Mutating a nanobody against the HigA antidote protein

The starting design is a 121-residue nanobody that sits against a patch of helices and loops on its target, a HigA family addiction module antidote protein from Pedobacter. All structures and outcomes here are computed predictions, and experiments might show something different.

Target sequence: MKRHNGPHINPGELLRDEVIQERGLTIEEGAILLGISTDELNKIYCGENLITKQIAIKISQVFGGNSELWIRIQNSFLNGATT

Starting design: QVQLVESGGGLVQAGGSLRLSCTASGYTGVFDIMAWYRQAPGKERELVAAIGSGGYTYYADSVKGRFTISRDNTKNTVSLQMDSLKPEDTAVYYCNALNKGRGGGRAPYFWGQGTQVTVSS

Folding the sequences together gives this model.
């Protein structure tokens, strides 16, 4: 099967760009909605912290979508980055 | 039509206290975030404090320990208790409310007209 490689999507940047900024929210507003600190959310954006299963659930509860998808995207990114 | 009305501003001596209040009318739901911003002359508007519908709070470092934000979801009211006021707190204070929106559309923001807080030395 011929595979067309897309870019490996940084899940923190996906959260920033497609979920929070898409809604016109600041990082502070996003953090309040997710019930985490602004520092923690910034570290997720920058890739310094992982999106834990607990955070993925919060993202899904607040913004909708499938929490397991966040974990799959993250695993794909981490595997691509180490290969 | 949503309208946010601030009250409680005024002139106070340094070390004093004020309580700001803001009530939204024309909205029957619960805002996802209610917040207070301030703008001093010649400076950009800055976030002072915010509180989510679930009770999670944010405070700017400059006001931590002196200001307390609270909300009443049944009245769509947000309050800011300001203690140990300093001349540097002098600004126009703006009430802000937002919903995150449904789907991927931009979140609608609502702003009050502002209330002046002046702290004399």

Residues are numbered sequentially along each chain, without an antibody scheme. In CDR1, binder I33 rests on target E29, I32 and L33. In CDR2, Y56 lies against target I32, G35 and I36 and hydrogen bonds to the backbone of I36 and S37. Binder Y58 covers target E28 and I32, and framework L47 also meets E28.

In CDR3, L98 touches target E29, and K100 reaches target V62 and F63. Binder G103, R106 and A107 gather around target R23, while binder Y109 hydrogen bonds to target G24 and E29. Each trial mutates the working design, meaning the best design so far, and is compared with it.

What happens with I to K at position 33? The predicted effect is strongly negative. Isoleucine fits against target E29, I32 and L33, whereas the lysine variant cannot be placed reliably on the target. Although E29 offers an opposite charge, the other two neighbours are hydrophobic and probably make poor company for a charged group.

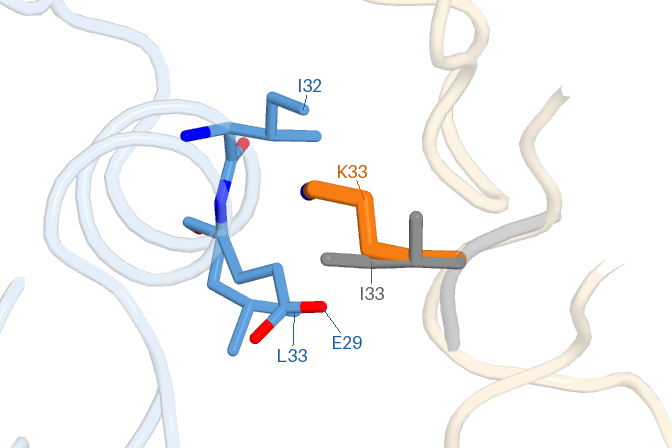
I to K at position 33, overlaid on the earlier pose near target E29, I32 and L33, with the old side chain gray, the new one orange and target residues blue. Dashes in these pictures mark polar contacts in a single prediction; the text goes by what most predictions agree on, which may be fewer bonds.

How does I to V at position 33 fare? It ranks lower than the working design. Valine keeps the contacts with target I32 and L33 but no longer reaches E29. Both side chains are branched and hydrophobic, so the loss suggests that isoleucine's extra carbon helps fill this space.

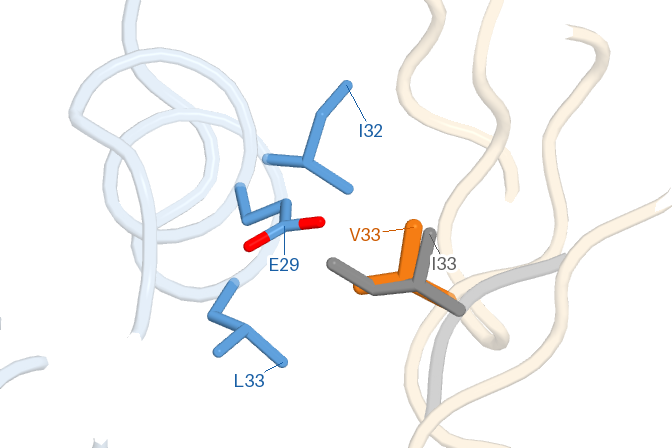
I to V at position 33, with target E29, I32 and L33.

What does A to E at position 107 do? The variant ranks far lower. Alanine lies against target L25, and its backbone hydrogen bonds to the backbone of target R23. With glutamate, no dependable binding arrangement emerges. A longer, charged side chain may be hard to accommodate where the two backbones come so close.

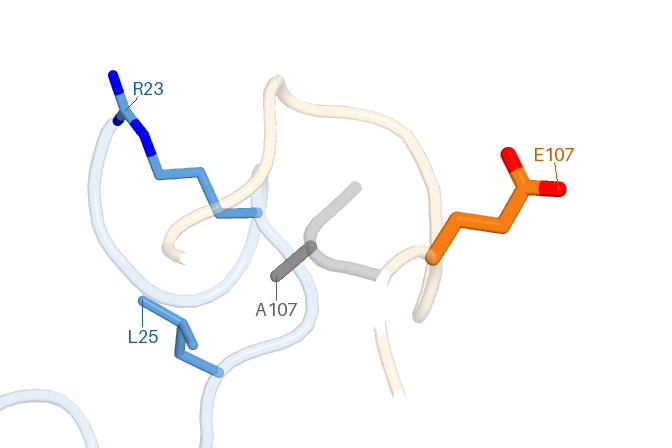
A to E at position 107, overlaid on the earlier pose near target R23 and L25.

What follows from G to D at position 105 together with Y to F at position 109? The pair has a large negative predicted effect. Binder G105 only grazes target E22 and R23, while Y109 hydrogen bonds to target E29 and the backbone of G24. The variant's placement is uncertain. Phenylalanine lacks tyrosine's hydroxyl, and aspartate brings negative charge near target E22, so either mutation could be responsible.

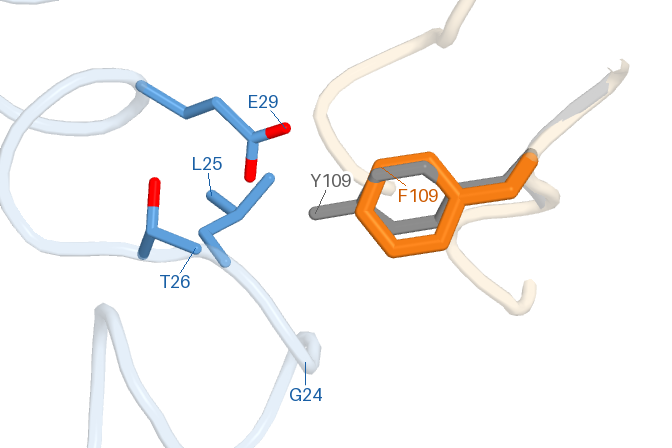
Y to F at position 109, overlaid on the earlier pose near target G24, L25, T26 and E29.

And if Y to K at position 58 accompanies Y to F at position 109? This combination also ranks far lower. It removes the ring that covers target E28 and I32 as well as the hydroxyl near target G24 and E29, and no trustworthy complex is predicted. Phenylalanine at 109 is common to both pairs, which casts suspicion on it, but neither pair isolates its effect.

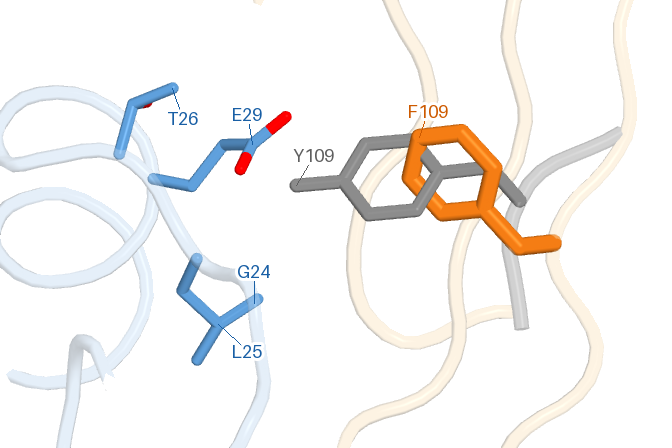
Y to F at position 109, with this variant laid onto the earlier pose beside target G24, L25, T26 and E29.

How do G to H at position 101 and R to K at position 106 work together? Their predicted effect is negative. Binder R106 rests on target R23, but K106 only brushes E22 and R23. The backbone hydrogen bond from binder G103 to target R23 gives way to bonds from H101 and R102. The loop seems to settle into a less favorable arrangement, though neither mutation can be singled out.

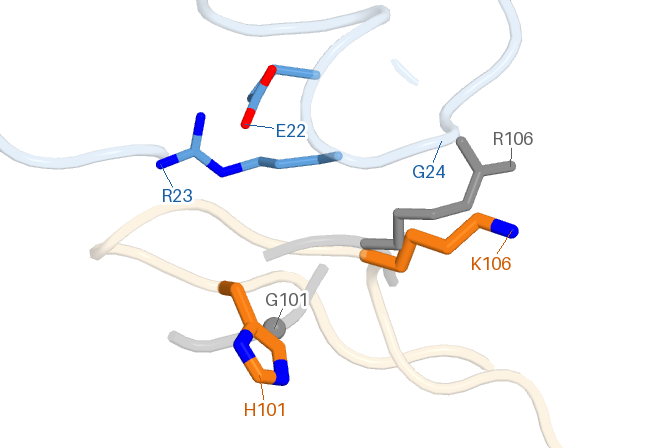
R to K at position 106 and G to H at position 101, with target E22, R23 and G24.

Does D to R at position 32 make a difference? It does, and the design ranks much lower. The binder's aspartate makes only glancing contact with target L33, yet the arginine variant has no well-defined position on the target. The contacts do not explain so large a loss. Added bulk or reversed charge might disturb CDR1 next to binder I33.

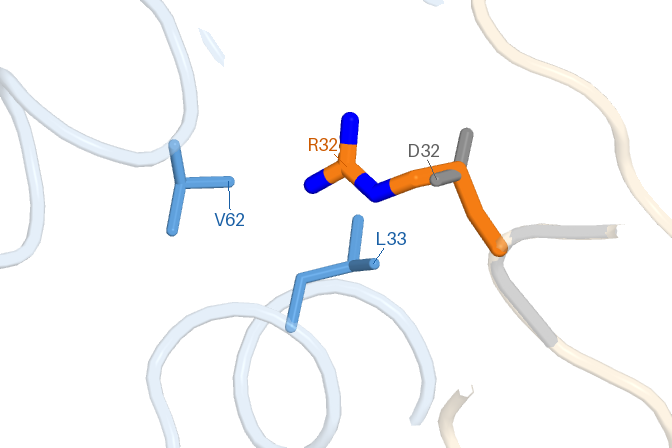
D to R at position 32, overlaid on the earlier pose near target L33 and V62.

What comes of I to A at position 33 with R to P at position 106? The predicted effect is sharply negative. The original residues touch target E29, I32 and L33 at one site and R23 at the other, and the variant yields no reliable fit. Alanine may leave a gap, as the valine result suggests, while proline may restrict the CDR3 backbone. Their shares of the loss are unknown.

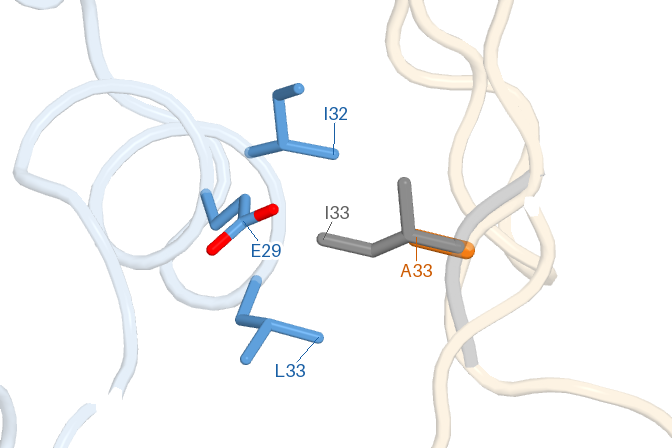
I to A at position 33, overlaid on the earlier pose near target E29, I32 and L33.

Where does Y to R at position 109 leave the design? It ranks higher and becomes the working design. Arginine keeps the hydrogen bond to the backbone of target G24 and replaces tyrosine's hydrogen bond and packing against E29 with a salt bridge. Its positively charged tip can donate hydrogen bonds in several directions, which plausibly suits a site offering both a backbone carbonyl and an acidic side chain.

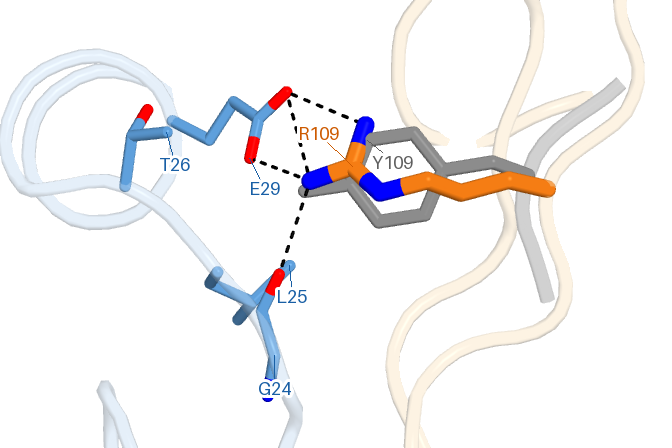
Y to R at position 109, with target G24, L25, T26 and E29.

With R109 in place, what does A to E at position 107 do? The predicted effect is negative, so alanine stays. The backbone hydrogen bond from position 107 to target R23 disappears, leaving glutamate scarcely in contact. Binder G101 gains a backbone bond to R23 and binder R106 meets target G24, but L98 loses target L25. Glutamate has now ranked lower in two backgrounds, suggesting that it fits this part of the loop poorly.

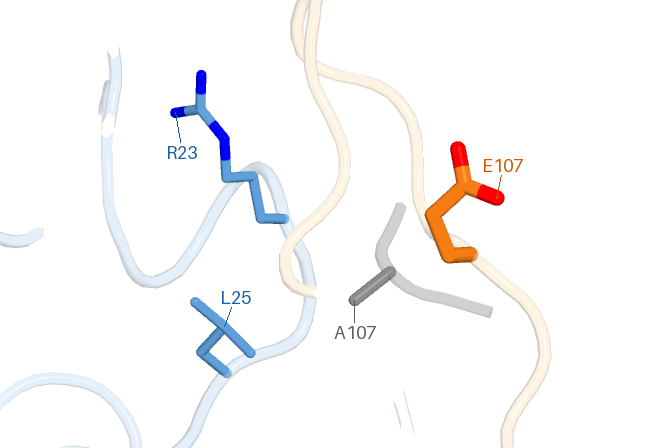
A to E at position 107, with target R23 and L25.

What about G to S at position 105? The predicted effect is about neutral, and the working design keeps glycine. Glycine skims target E22 and R23, and serine skims only R23. Elsewhere, binder Y37 loses a hydrogen bond to target E29 and binder L98 loses contact with target L25, so not every change in modelled contacts shifts the ranking.

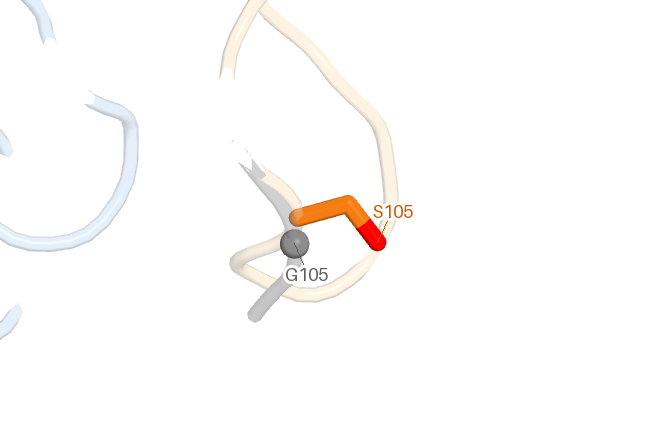
G to S at position 105, with no target residue close enough to be drawn.

How does the design respond to I to N at position 33 plus G to A at position 103? It ranks far lower. Binder I33 sits on target E29, I32 and L33, while G103 by now makes only faint contact with R23. The variant cannot be positioned with confidence. Polar asparagine is probably a poor substitute for isoleucine here, although the loss of a flexible glycine could also contribute.

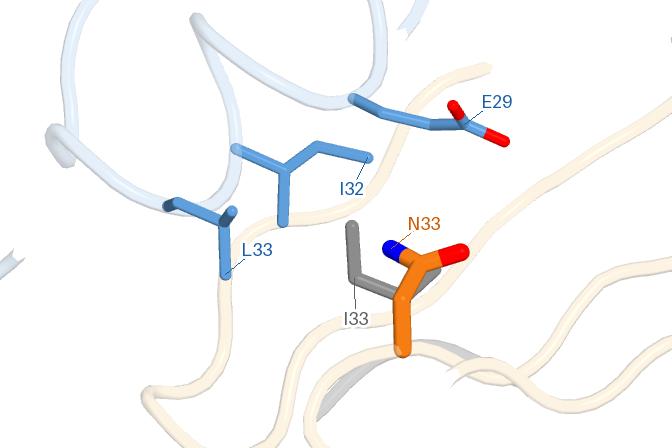
I to N at position 33, overlaid on the earlier pose near target E29, I32 and L33.

What results from Y to D at position 58 and L to F at position 98? Together they have a strongly negative predicted effect. Aspartate keeps tyrosine's contact with target I32 but loses E28, which also parts from binder L47. Phenylalanine touches target L25 and E29, as leucine does. The hydrogen bonds from binder Y37 to target E29 and binder A107 to target R23 vanish, while binder G101 gains one to R23 and R106 meets target G24. Repulsion between aspartate and E28 is a plausible cause, but the bulkier phenylalanine may matter too.

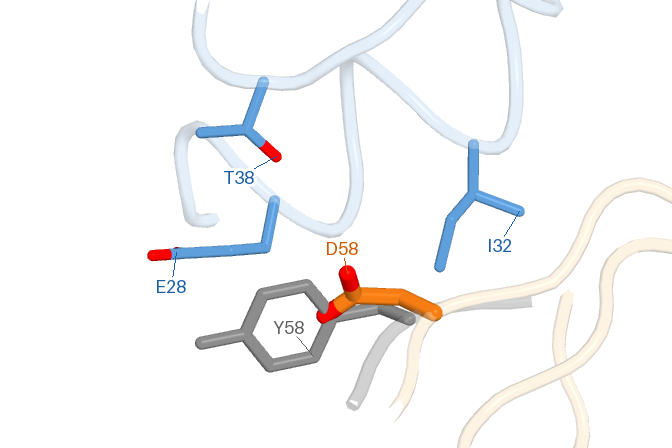
Y to D at position 58, with target E28, I32 and T38.

How does K to L at position 100 compare? The predicted effect is positive, and the mutation joins R109 in the working design. At this stage lysine rests only on target V62, whereas leucine nestles among L25, L33, V62 and F63. These residues form a hydrophobic patch, which leucine can probably cover without the cost of drawing a charge out of water.

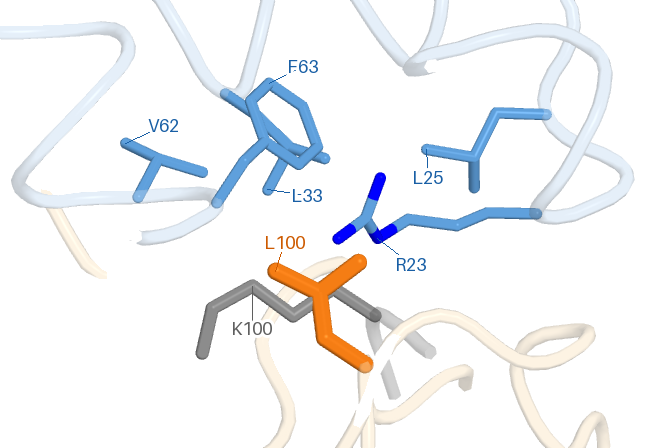
K to L at position 100, with target R23, L25, L33, V62 and F63.

What happens when R to K at position 106 comes with P to T at position 108? The variant ranks higher, and both mutations are carried forward. Lysine keeps the contact with target R23 and adds a hydrogen bond to the backbone of E22, although binder L100 slips off target V62. Neither residue at 108 makes a lasting target contact, but replacing proline may let the loop adjust. Since K106 also appears in the lower-ranking pair with H101, its value may depend on its surroundings, and the gain belongs to the two mutations together.

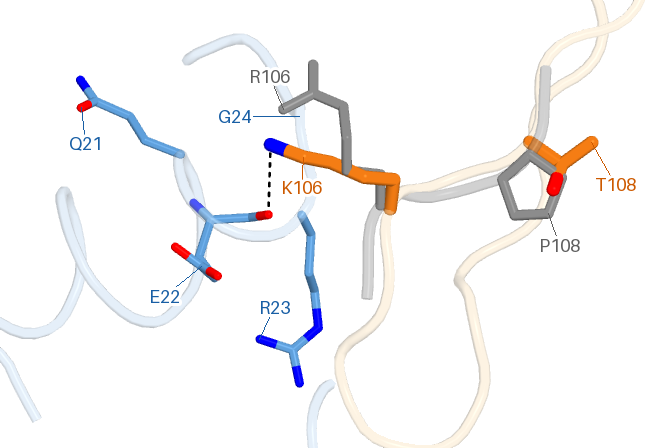
R to K at position 106 and P to T at position 108, with target Q21, E22, R23 and G24.

What is the effect of G to K at position 105? The design ranks about the same, and glycine stays. Both residues make only marginal contact with target R23. Like serine before it, lysine appears to find little to interact with at this edge of the interface.

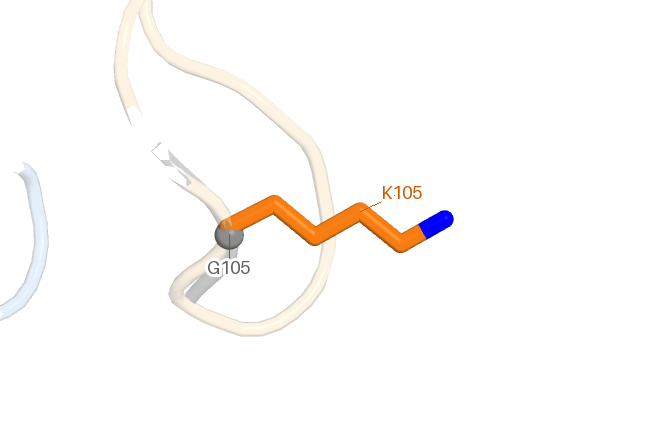
G to K at position 105, with no target residue near enough to be drawn.

The best design overall carries K to L at position 100, R to K at position 106, P to T at position 108 and Y to R at position 109, all in CDR3. It ranks far higher than the starting design, and its interface is predicted with confidence.

Final design: QVQLVESGGGLVQAGGSLRLSCTASGYTGVFDIMAWYRQAPGKERELVAAIGSGGYTYYADSVKGRFTISRDNTKNTVSLQMDSLKPEDTAVYYCNALNLGRGGGKATRFWGQGTQVTVSS

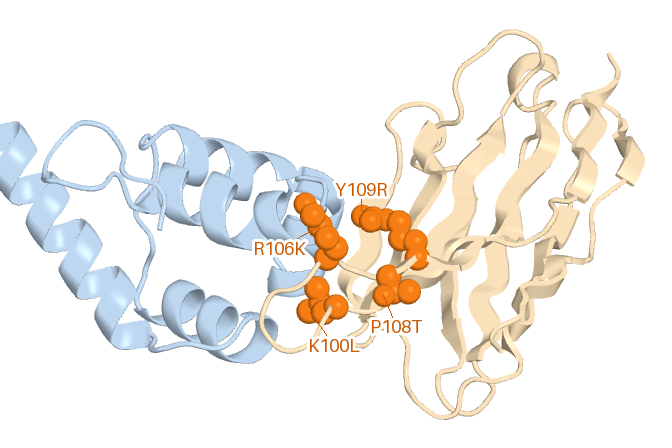
The whole final complex, with the target pale blue, the binder pale orange and the side chains that differ from the start as orange spheres.

Against this target, the predictions favor a hydrophobic center bordered by well-placed polar groups. Isoleucine at binder position 33 covers target E29, I32 and L33, and leucine at 100 covers target L25, L33 and F63. Binder Y56, Y58, L47 and L98 extend the packing, although none is tested alone. At 109, the preference is for arginine, a positive hydrogen bond donor that reaches both target E29 and the G24 backbone. Near target E22 and R23, the favored loop has a small alanine at 107, with K106 and T108 as a pair.

The predictions argue against a smaller or charged residue at binder position 33, arginine at 32 and glutamate at 107. Asparagine at 33, charged replacements for Y58 and phenylalanine at 109 also look risky, though that evidence comes only from paired mutations. Position 105 accepts serine or lysine, with no predicted gain from either.